# Mutating an antibody Fv against the sulfur transfer subunit TusB

A lone tryptophan, set in a surface rich in aspartate and glutamate, marked the site on the target, the sulfur transfer complex subunit TusB from Pasteurellaceae. The binder was an antibody Fv. All structures and outcomes described here were computed with a structural model, so they are plausible predictions that no experiment has checked.

Target sequence: MLYTFSQAVYDKNELNRYFQYMNEDDAVVLWQDGVLLAIKETDLLAESKAPIYVLDTDVQARGLVDLINDNWLISSDDLTELTNEVTPQFAL

Starting design: VH: QVQLVQSGAEVKKPGSSVKVSCKVSGGWFRGPIINWVRQAPGQGLEWMGRIKLLRRKLNYAQKFQGRVTITADESTSTAYMELSSLRSEDTAVYYCAREANNNAFGIWGQGTMVTVSS VL: DIQMTQSPSSLSASVGDRVTITCQASQDIGNNLNWYQHKPGKAPNLLISDATKLQTGVPSRFSGSGSGTHFTFTISSLQPEDIATYYCQHFSSSKLYTFGQGTKLEIK

Predicted complex (target, then binder):
């Protein structure tokens, strides 16, 4: 399952439950305001069983490039590939 | 579960090259960042380089720059490490390892013994 | 580049002992350090990430501390299955990695 996060703020308990149920076959995308989670929830994301991806254009637009784990950055082309290969999607 | 399965043991002559494979199975096959680490007999672990499969970004240890080539084949979900101009000191067990979100190597292949002898 | 120096190179201890291994970095690396256990004939096993974070399924007798240039790995009560070589590993933002030379741990 592809979990996509578009908002800067989520209920902490709900967020923890999503990450608890994830496994290595899932993936996480942070985009739009969701890229702020890569700063606000760094420990939760670092411990995730699912790989973490953060859209580079949304990071750049917010001036966050130096604050986010560079390993997590993806392009728009990478995001398109992810959406084709990791199904179904769960937008949050 | 994600697994890393490496190619079998090899015996090589000095001056030749070796190419070790690391097949990624389970999980999203293009997501992993694959690192290569070796251990010579009686020696410690030595990092050689890495590839981010999704973007094909490469980083090499300075010691191996110019002799190591790391590649990937997306159609087979396989990463490769090729070491050229082999010497007897390149005799080692070669590991692939998946880099986790926390920049640690949480999942390792079983290792590939490479013996360089005349 | 960054050098990682482990101490001691080897040690022997009895079951139940507190064991301490140190790792020093040639430069300030913050908390960008991991600890691995490596048993003969097996692949390395990650124990601790980011200097202090115990990995899931790793026994609580293992711990890590430190930041900057000086790091400590501790086994609070040594068990027979803890016979291994232990490695620290630095990781950098430039995606370069360095292992310490290892510490071989034996049971008396």
């Amino acid at each position: 399952m592809l979990y996509t996060f578009s908002q800067a703020v989520y209920d902490k308990n709900e967020l923890n439950r999503y990450f608890q149920y994830m496994n290595e076959d899932d993936a996480v995308v942070l985009w739009q305001d969701g890229v702020l989670l890569a700063i606000k929830e760094t420990d939760l994301l670092a411990e995730s069983k699912a790989p973490i991806y953060v859209l580079d254009t949304d990071v750049q637009a917010r001036g966050l490039v130096d604050l986010i784990n560079d390993n997590w950055l993806i392009s728009s082309d990478d995001l398109t590939e992810l959406t084709n290969e990791v199904t179904p999607q769960f937008a949050l | 579960q994600v697994q890393l399965v490496q190619s079998g043991a090899e015996v090589k002559k000095p001056g030749s090259s070796v190419k070790v494979s690391c097949k990624v199975s389970g999980g999203w096959f293009r997501g992993p960042i694959i690192n290569w680490v070796r251990q010579a007999p009686g020696q410690g672990l030595e990092w050689m380089g890495r590839i981010k499969l999704l973007r094909r970004k490469l980083n090499y240890a300075q010691k191996f720059q110019g002799r190591v080539t790391i590649t990937a084949d997306e159609s087979t979900s396989t990463a490769y490490m090729e070491l050229s101009s082999l010497r007897s000191e390149d005799t080692a067990v070669y590991y692939c390892a998946r880099e986790a979100n926390n920049n640690a190597f949480g999942i390792w292949g079983q290792g590939t013994m490479v013996t360089v002898s005349s | 580049d960054i050098q990682m120096t482990q101490s001691p190179s080897s040690l022997s201890a009895s079951v139940g002992d507190r064991v301490t291994i140190t790792c020093q970095a040639s430069q300030d690396i913050g908390n960008n350090l991991n600890w691995y256990q490596h048993k003969p004939g097996k692949a390395p096993n990650l124990l601790i990430s980011d200097a202090t974070k115990l990995q899931t399924g790793v026994p609580s007798r293992f711990s890590g501390s430190g930041s900057g240039t000086h790091f400590t790995f501790t086994i609070s009560s040594l068990q027979p299955e803890d016979i291994a070589t232990y490695y620290c590993q630095h990781f950098s933002s430039s995606k370069l990695y360095t292992f310490g030379q290892g510490t071989k741990l034996e049971i008396k």

Numbering is sequential along each chain. At the start, heavy-chain Asn101 lay against that tryptophan, target Trp72, and heavy-chain Trp28 rested on target Tyr53 and Leu82. Several binder loops converged on target Asn71. At each step, a script mutated the running best.

## Step 1: heavy-chain G27P, E99I and N103I

Heavy-chain Gly27 hydrogen-bonded through its backbone to target Asp25, while heavy-chain Glu99 and Asn103 bonded to target Asn71 and Asn69, respectively. With proline and two isoleucines in their place, predicted binding was much weaker. All three bonds disappeared, as did one from light-chain Lys95 to target Asn71. The combined loss of polar contacts probably explained the result.

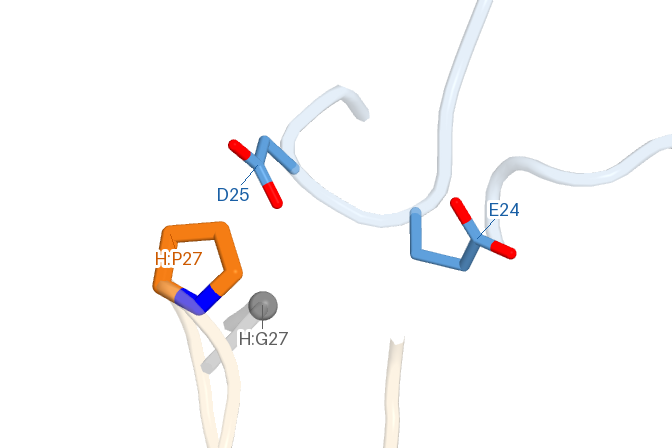
Heavy-chain G27P near target Glu24 and Asp25, with the old side chain gray, the new one orange and target residues blue. In every panel, a dashed line is a polar contact in that particular model; the text counts only contacts that most of the models share.

## Step 2: heavy-chain N102V

Valine replaced heavy-chain Asn102, which lay against target Ala46 and shared a backbone hydrogen bond with it. Computed binding was essentially unchanged, and the starting design stayed. Valine kept the packing without the bond, suggesting that a compact side chain sufficed here.

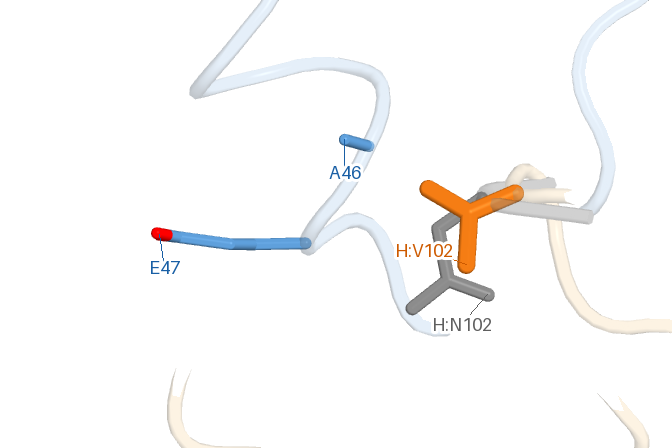
Heavy-chain N102V beside target Ala46 and Glu47.

## Step 3: heavy-chain L54N and light-chain K95H

Heavy-chain Leu54 touched target Tyr53, Ile74 and Asp78. Light-chain Lys95 lay against target Asp70 and Asn71, hydrogen-bonding to the latter. The modelled interaction got stronger, and the variant became the running best. The histidine bonded to both target Asp70 and Asn71, whereas the asparagine only grazed the surface. Heavy-chain Trp28 reached target Ile74 but lost its bond to target Glu85. Either the added bond or the repacking may have helped.

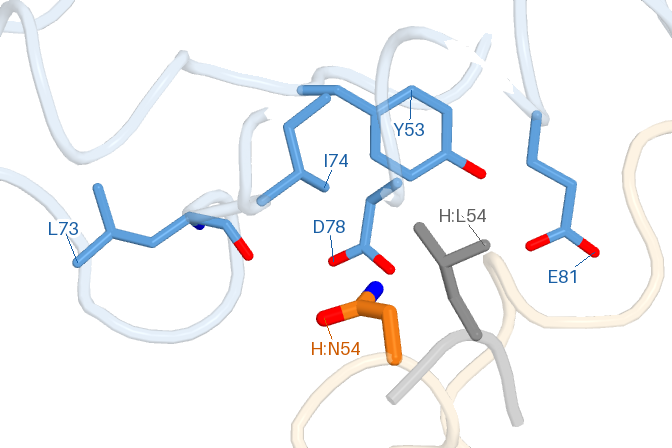
Heavy-chain L54N among target Tyr53, Leu73, Ile74, Asp78 and Glu81.

## Step 4: heavy-chain K52Q

Heavy-chain Lys52 rested on target Asn71 and bonded to the backbone of target Leu73. Glutamine brought a predicted gain and was carried forward. It bonded to the target Asn71 backbone, and new hydrogen bonds joined heavy-chain Trp28, Phe29 and Asn54 to target Glu81, Glu85 and Leu73, respectively. The benefit may have come from these surrounding adjustments.

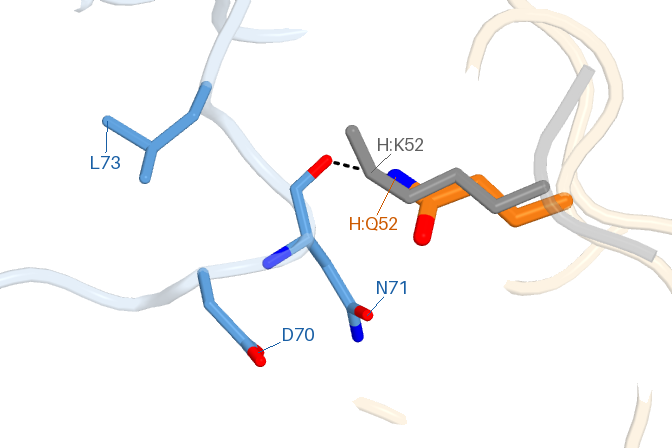
Heavy-chain K52Q with target Asp70, Asn71 and Leu73.

## Step 5: heavy-chain Q52K and R55Y, light-chain F91Y

Heavy-chain Gln52 and Arg55 bonded to the target backbone at Asn71 and Asp70, while light-chain Phe91 had no lasting target contact. Predicted binding stayed about level, so the mutations were not kept. The lysine bonded to the backbone of target Asn71 and Leu73, and heavy-chain Tyr55 bonded to target Asp56 and covered target Leu73 to Ser75. Heavy-chain Phe29 lost its hold on target Glu85, however, which may have offset these additions.

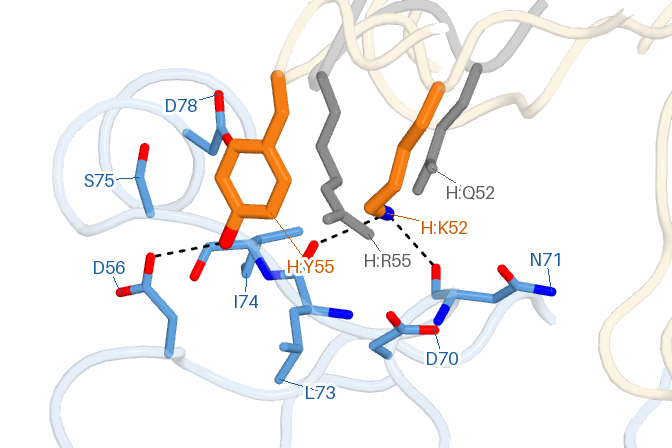
Heavy-chain R55Y and Q52K near target Asp56, Asn71, Leu73 and Ile74.

## Step 6: heavy-chain F29Q and N102L

Heavy-chain Phe29 lay against target Glu81 and Glu85, and heavy-chain Asn102 hydrogen-bonded to target Ala46 and Glu47. Computed binding went down sharply. Glutamine only brushed target Glu85, and leucine touched target Ala46 without making either bond. The adjacent heavy-chain Trp28, Arg30 and Asn101 also lost contacts, so both loops may have been unsettled.

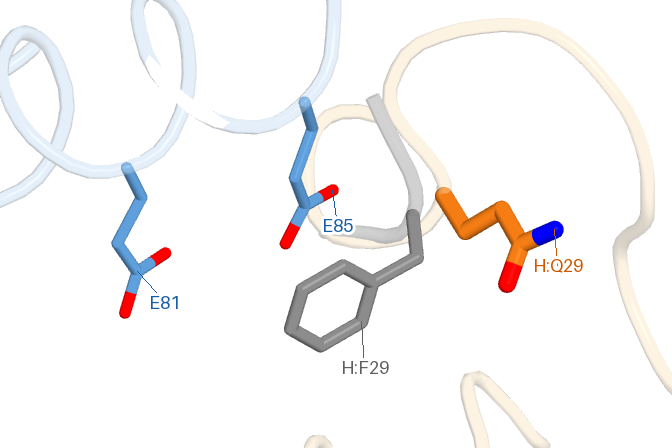
Heavy-chain F29Q beside target Glu81 and Glu85.

## Step 7: heavy-chain F29K, G31P and N102L

Heavy-chain Phe29, on target Glu81 and Glu85, and heavy-chain Asn102, on target Ala46, were mutated together with heavy-chain Gly31, which skimmed target Tyr53. A large predicted loss followed. The model could not place the variant reliably, leaving no contacts to interpret. Proline may have distorted CDR-H1, but its effect was not isolated.

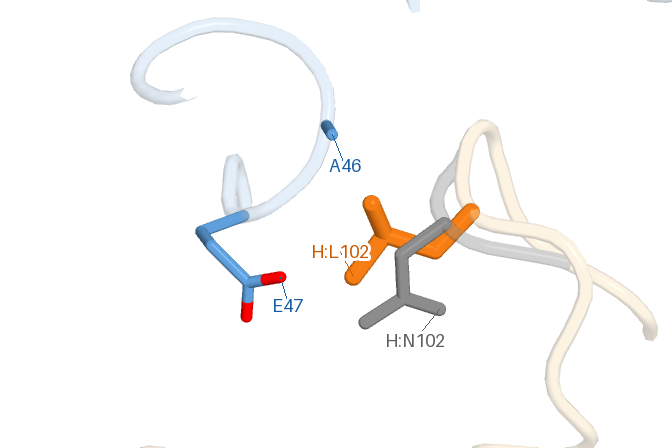
Heavy-chain N102L, overlaid on the earlier design's pose, with target Ala46 and Glu47.

## Step 8: heavy-chain I33N, light-chain K53R and T56D

Heavy-chain Ile33 touched target Asn71, light-chain Lys53 formed a salt bridge with target Asp43, and light-chain Thr56 touched target Lys49. The modelled interaction got weaker. The arginine and aspartate added salt bridges to target Glu47 and Lys49, but target Asn71 lost the isoleucine's packing and its bond to heavy-chain Arg50. Those contacts apparently mattered more than the extra charge pairs.

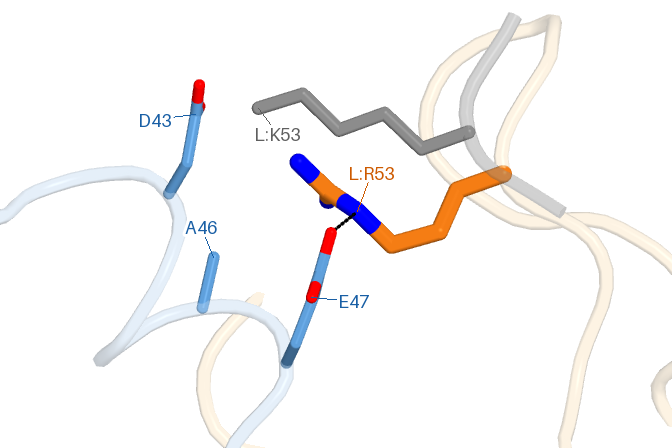
Light-chain K53R with target Asp43, Ala46 and Glu47.

## Step 9: heavy-chain N101M

Heavy-chain Asn101 hydrogen-bonded to the target backbone at Leu45, Ser48, Ala50 and Ile52, and nestled against target Ala46, Pro51, Ile52 and Trp72. With methionine, predicted binding was far weaker. The packing survived, but the hydrogen bonds did not. An amide can both donate and accept such bonds, so methionine probably filled the pocket while leaving its backbone groups unsatisfied.

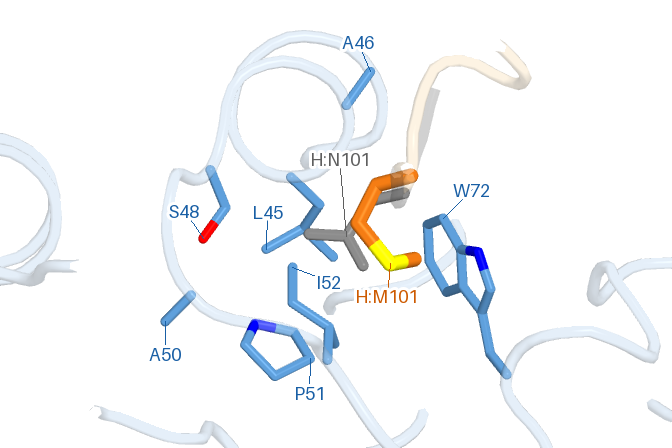
Heavy-chain N101M among target Leu45, Ser48, Ala50, Ile52 and Trp72.

## Step 10: heavy-chain G26I, G31L and N101R

Heavy-chain Gly26 and Gly31 lightly touched target Asp25 and Tyr53, while heavy-chain Asn101 occupied its backbone-lined pocket. Computed binding fell steeply, and no dependable pose emerged. Arginine was probably too long for the pocket, although replacing two flexible glycines could also have contributed.

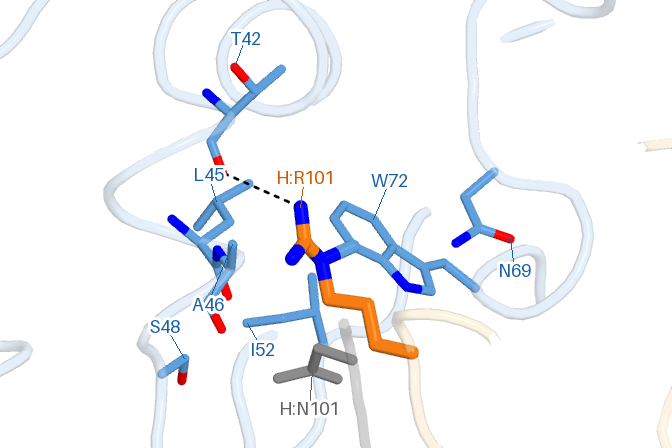
Heavy-chain N101R near target Leu45, Ala46, Ser48, Ile52 and Trp72.

## Step 11: heavy-chain P32L, Q52K and R55Y

Heavy-chain Pro32 made no persistent target contact, and heavy-chain Gln52 and Arg55 still bonded to the target backbone at Asn71 and Asp70. The result was a predicted gain, and all three mutations entered the running best. The lysine bonded to the backbone of target Asn71 and Leu73, while the tyrosine bonded to target Asp56 and lay across target Leu73 and Ile74.

Step 5 had produced similar contacts without a gain, with light-chain F91Y in place of heavy-chain P32L. The leucine did not engage the target, so contacts did not explain the difference, though it may have altered the loop's shape.

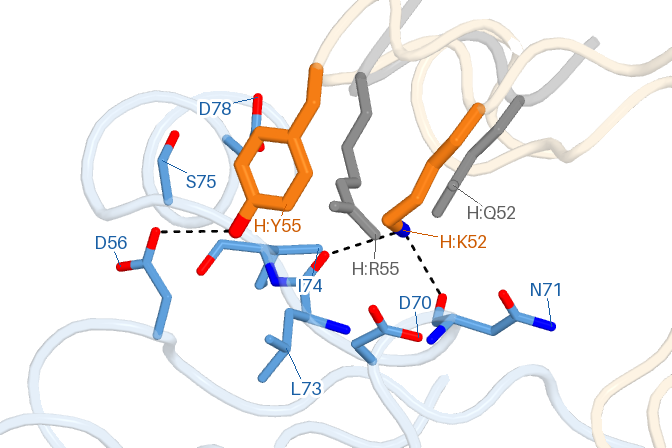
Heavy-chain R55Y and Q52K with target Asp56, Asp70, Asn71, Leu73 and Ile74.

## Step 12: heavy-chain L53I, E99Q and N103S

Heavy-chain Leu53 had no stable target contact, heavy-chain Glu99 bonded to target Asn71, and heavy-chain Asn103 now only grazed target Asn69 and Asn71. Predicted binding was stronger, and the set was retained. Serine took over the bond to target Asn71, glutamine made only faint contact, and isoleucine made none that lasted. Removing a negative charge near an acidic target may also have helped.

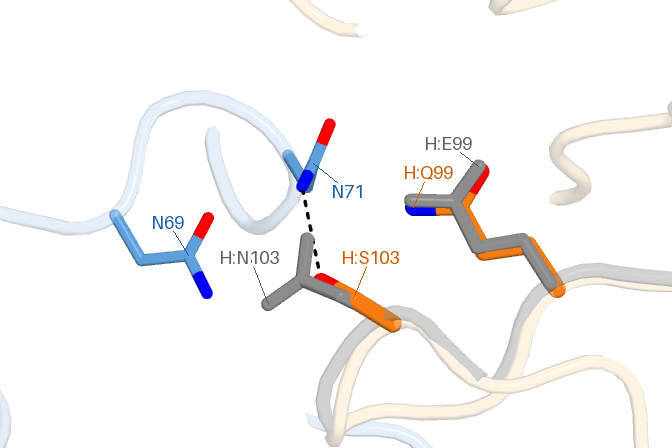
Heavy-chain N103S and E99Q beside target Asn69 and Asn71.

## Step 13: heavy-chain K52R, Y55R and N101S

Heavy-chain Lys52 held the backbone of target Asn71 and Leu73, heavy-chain Tyr55 covered target Leu73 and Ile74, and heavy-chain Asn101 filled its pocket. The modelled interaction became much weaker. Serine kept bonds to target Leu45 and Ser48 but missed target Ala50 and Ile52. Heavy-chain Arg55 traded the packing for a salt bridge with target Asp56, while heavy-chain Arg52 still reached the target backbone. Serine's shorter reach was a plausible cause, consistent with step 9, but was not tested alone.

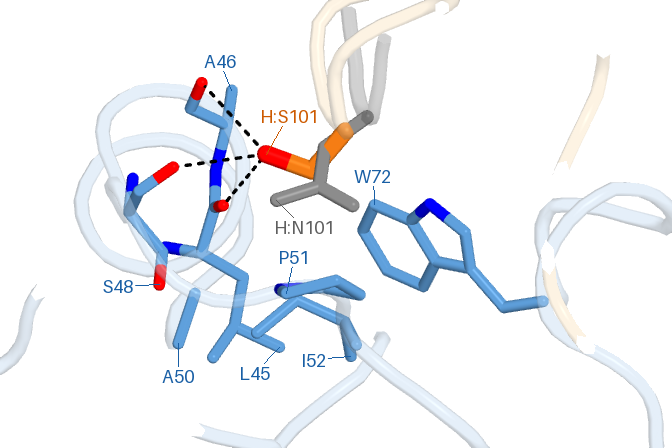
Heavy-chain N101S among target Leu45, Ser48, Ala50, Ile52 and Trp72.

## Step 14: heavy-chain W28M, N54Q and R98E

Heavy-chain Trp28 spanned target Tyr53, Ile74 and the helix face from Asp78 to Glu85. Heavy-chain Asn54 bonded to target Leu73 and Asp78, and heavy-chain Arg98 brushed target Pro51. The predicted loss was large, and the binder's placement was uncertain. Removing the broad ring and adding negative charge were both possible causes.

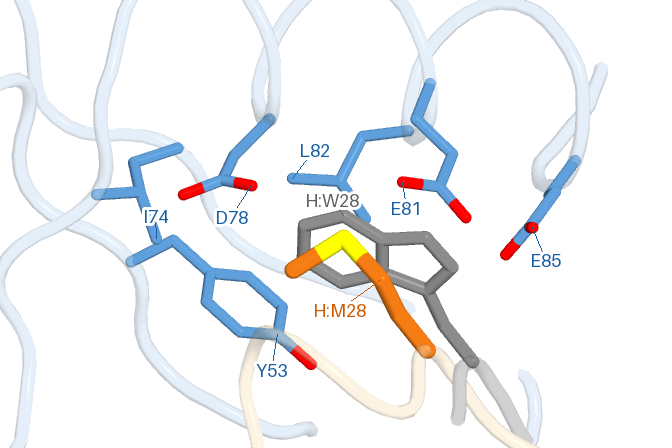
Heavy-chain W28M with target Tyr53, Ile74, Asp78, Glu81, Leu82 and Glu85.

## Step 15: heavy-chain W28M, R50N and N102M

Heavy-chain Trp28, Arg50 and Asn102 hydrogen-bonded to target Glu81, Asn71 and Ala46, respectively. Computed binding went far down. The pose shifted and all three bonds were lost. Heavy-chain Met28 kept most of the tryptophan's packing, and heavy-chain Met102 moved onto target Leu45, Ile52 and Trp72. Hydrophobic contact seemingly could not replace the bonds that had oriented the binder.

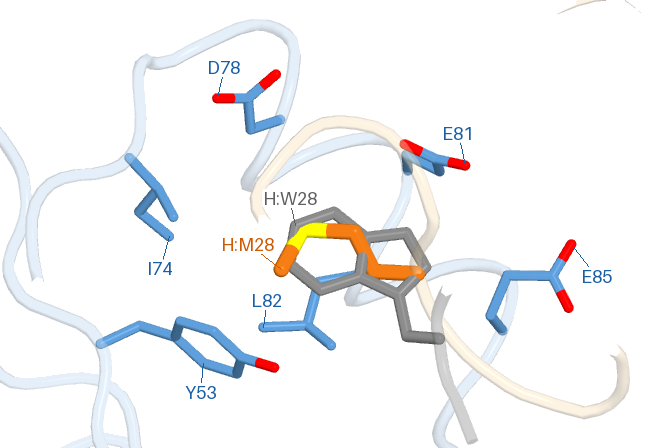
Heavy-chain W28M near target Tyr53, Ile74, Glu81 and Leu82.

## Step 16: heavy-chain N54I and light-chain H95G

Heavy-chain Asn54 bonded to target Asp78 and the target Leu73 backbone, and light-chain His95 to target Asp70 and Asn71. Predicted binding was weaker. Isoleucine lay against target Ile74 and Asp78 without bonding, and glycine lost touch with the target. Together with step 3, this suggested that hydrogen bonding was favored at one or both positions.

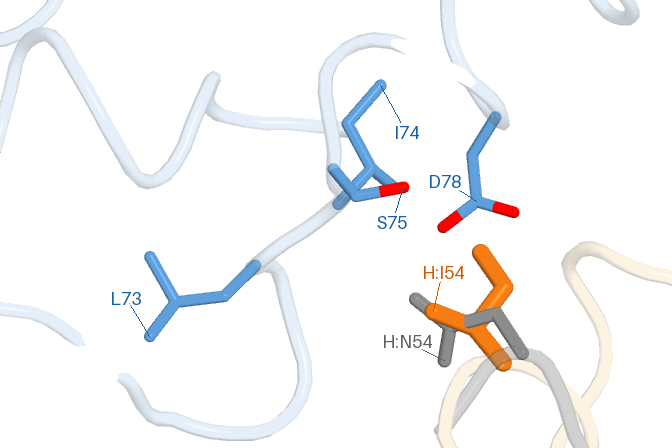
Heavy-chain N54I beside target Leu73, Ile74, Ser75 and Asp78.

## Step 17: heavy-chain K57S

Serine replaced heavy-chain Lys57, which had no regular contact with the target. Computed binding hardly moved, and the mutation was not kept. Serine also stayed clear of the target, which probably explained the lack of effect.

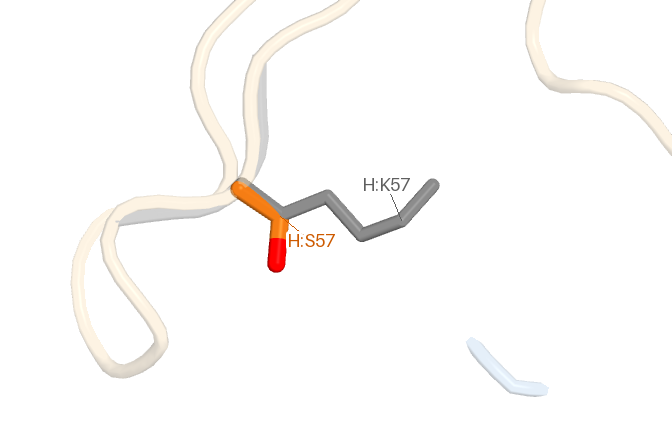
Heavy-chain K57S, with no target residue near enough to draw.

## The final design and what TusB wants from a binder

The best design came from step 12, and its predicted binding was much stronger than the starting design's, with a confidently modelled interface. It carried heavy-chain P32L, L53I, L54N, R55Y, E99Q and N103S, plus light-chain K95H. Heavy-chain position 52 had returned to lysine.

Final design: VH: QVQLVQSGAEVKKPGSSVKVSCKVSGGWFRGLIINWVRQAPGQGLEWMGRIKINYRKLNYAQKFQGRVTITADESTSTAYMELSSLRSEDTAVYYCARQANNSAFGIWGQGTMVTVSS VL: DIQMTQSPSSLSASVGDRVTITCQASQDIGNNLNWYQHKPGKAPNLLISDATKLQTGVPSRFSGSGSGTHFTFTISSLQPEDIATYYCQHFSSSHLYTFGQGTKLEIK

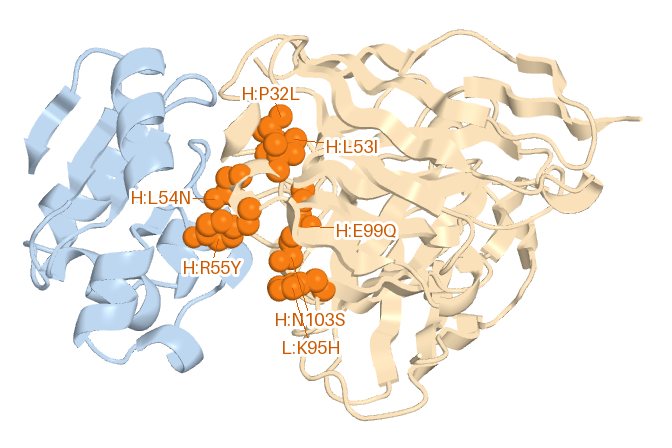
The final complex, with the target pale blue, the binder pale orange and side chains that differ from the start as orange spheres.

The predictions most clearly favored asparagine at heavy-chain position 101, where its amide matched the target backbone beside Trp72. They also favored keeping heavy-chain Trp28 across target Tyr53 and the nearby helix, although it was only mutated in combination. Around target Asn71, the preferred design combined packing from heavy-chain Ile33 with hydrogen bonds from heavy-chain Arg50, Lys52 and Ser103 and light-chain His95. Glutamine also served at heavy-chain position 52. Along target Leu73 to Asp78, the favored combination was a small amide at heavy-chain position 54 and tyrosine at 55.

Heavy-chain Arg30 and light-chain Lys53 paired with target acids, but extra salt bridges did not ensure a predicted gain. The predictions argued against replacing heavy-chain Asn101, exchanging several hydrogen-bonding residues for hydrophobic ones, and combinations that removed heavy-chain Phe29 or the CDR-H1 glycines.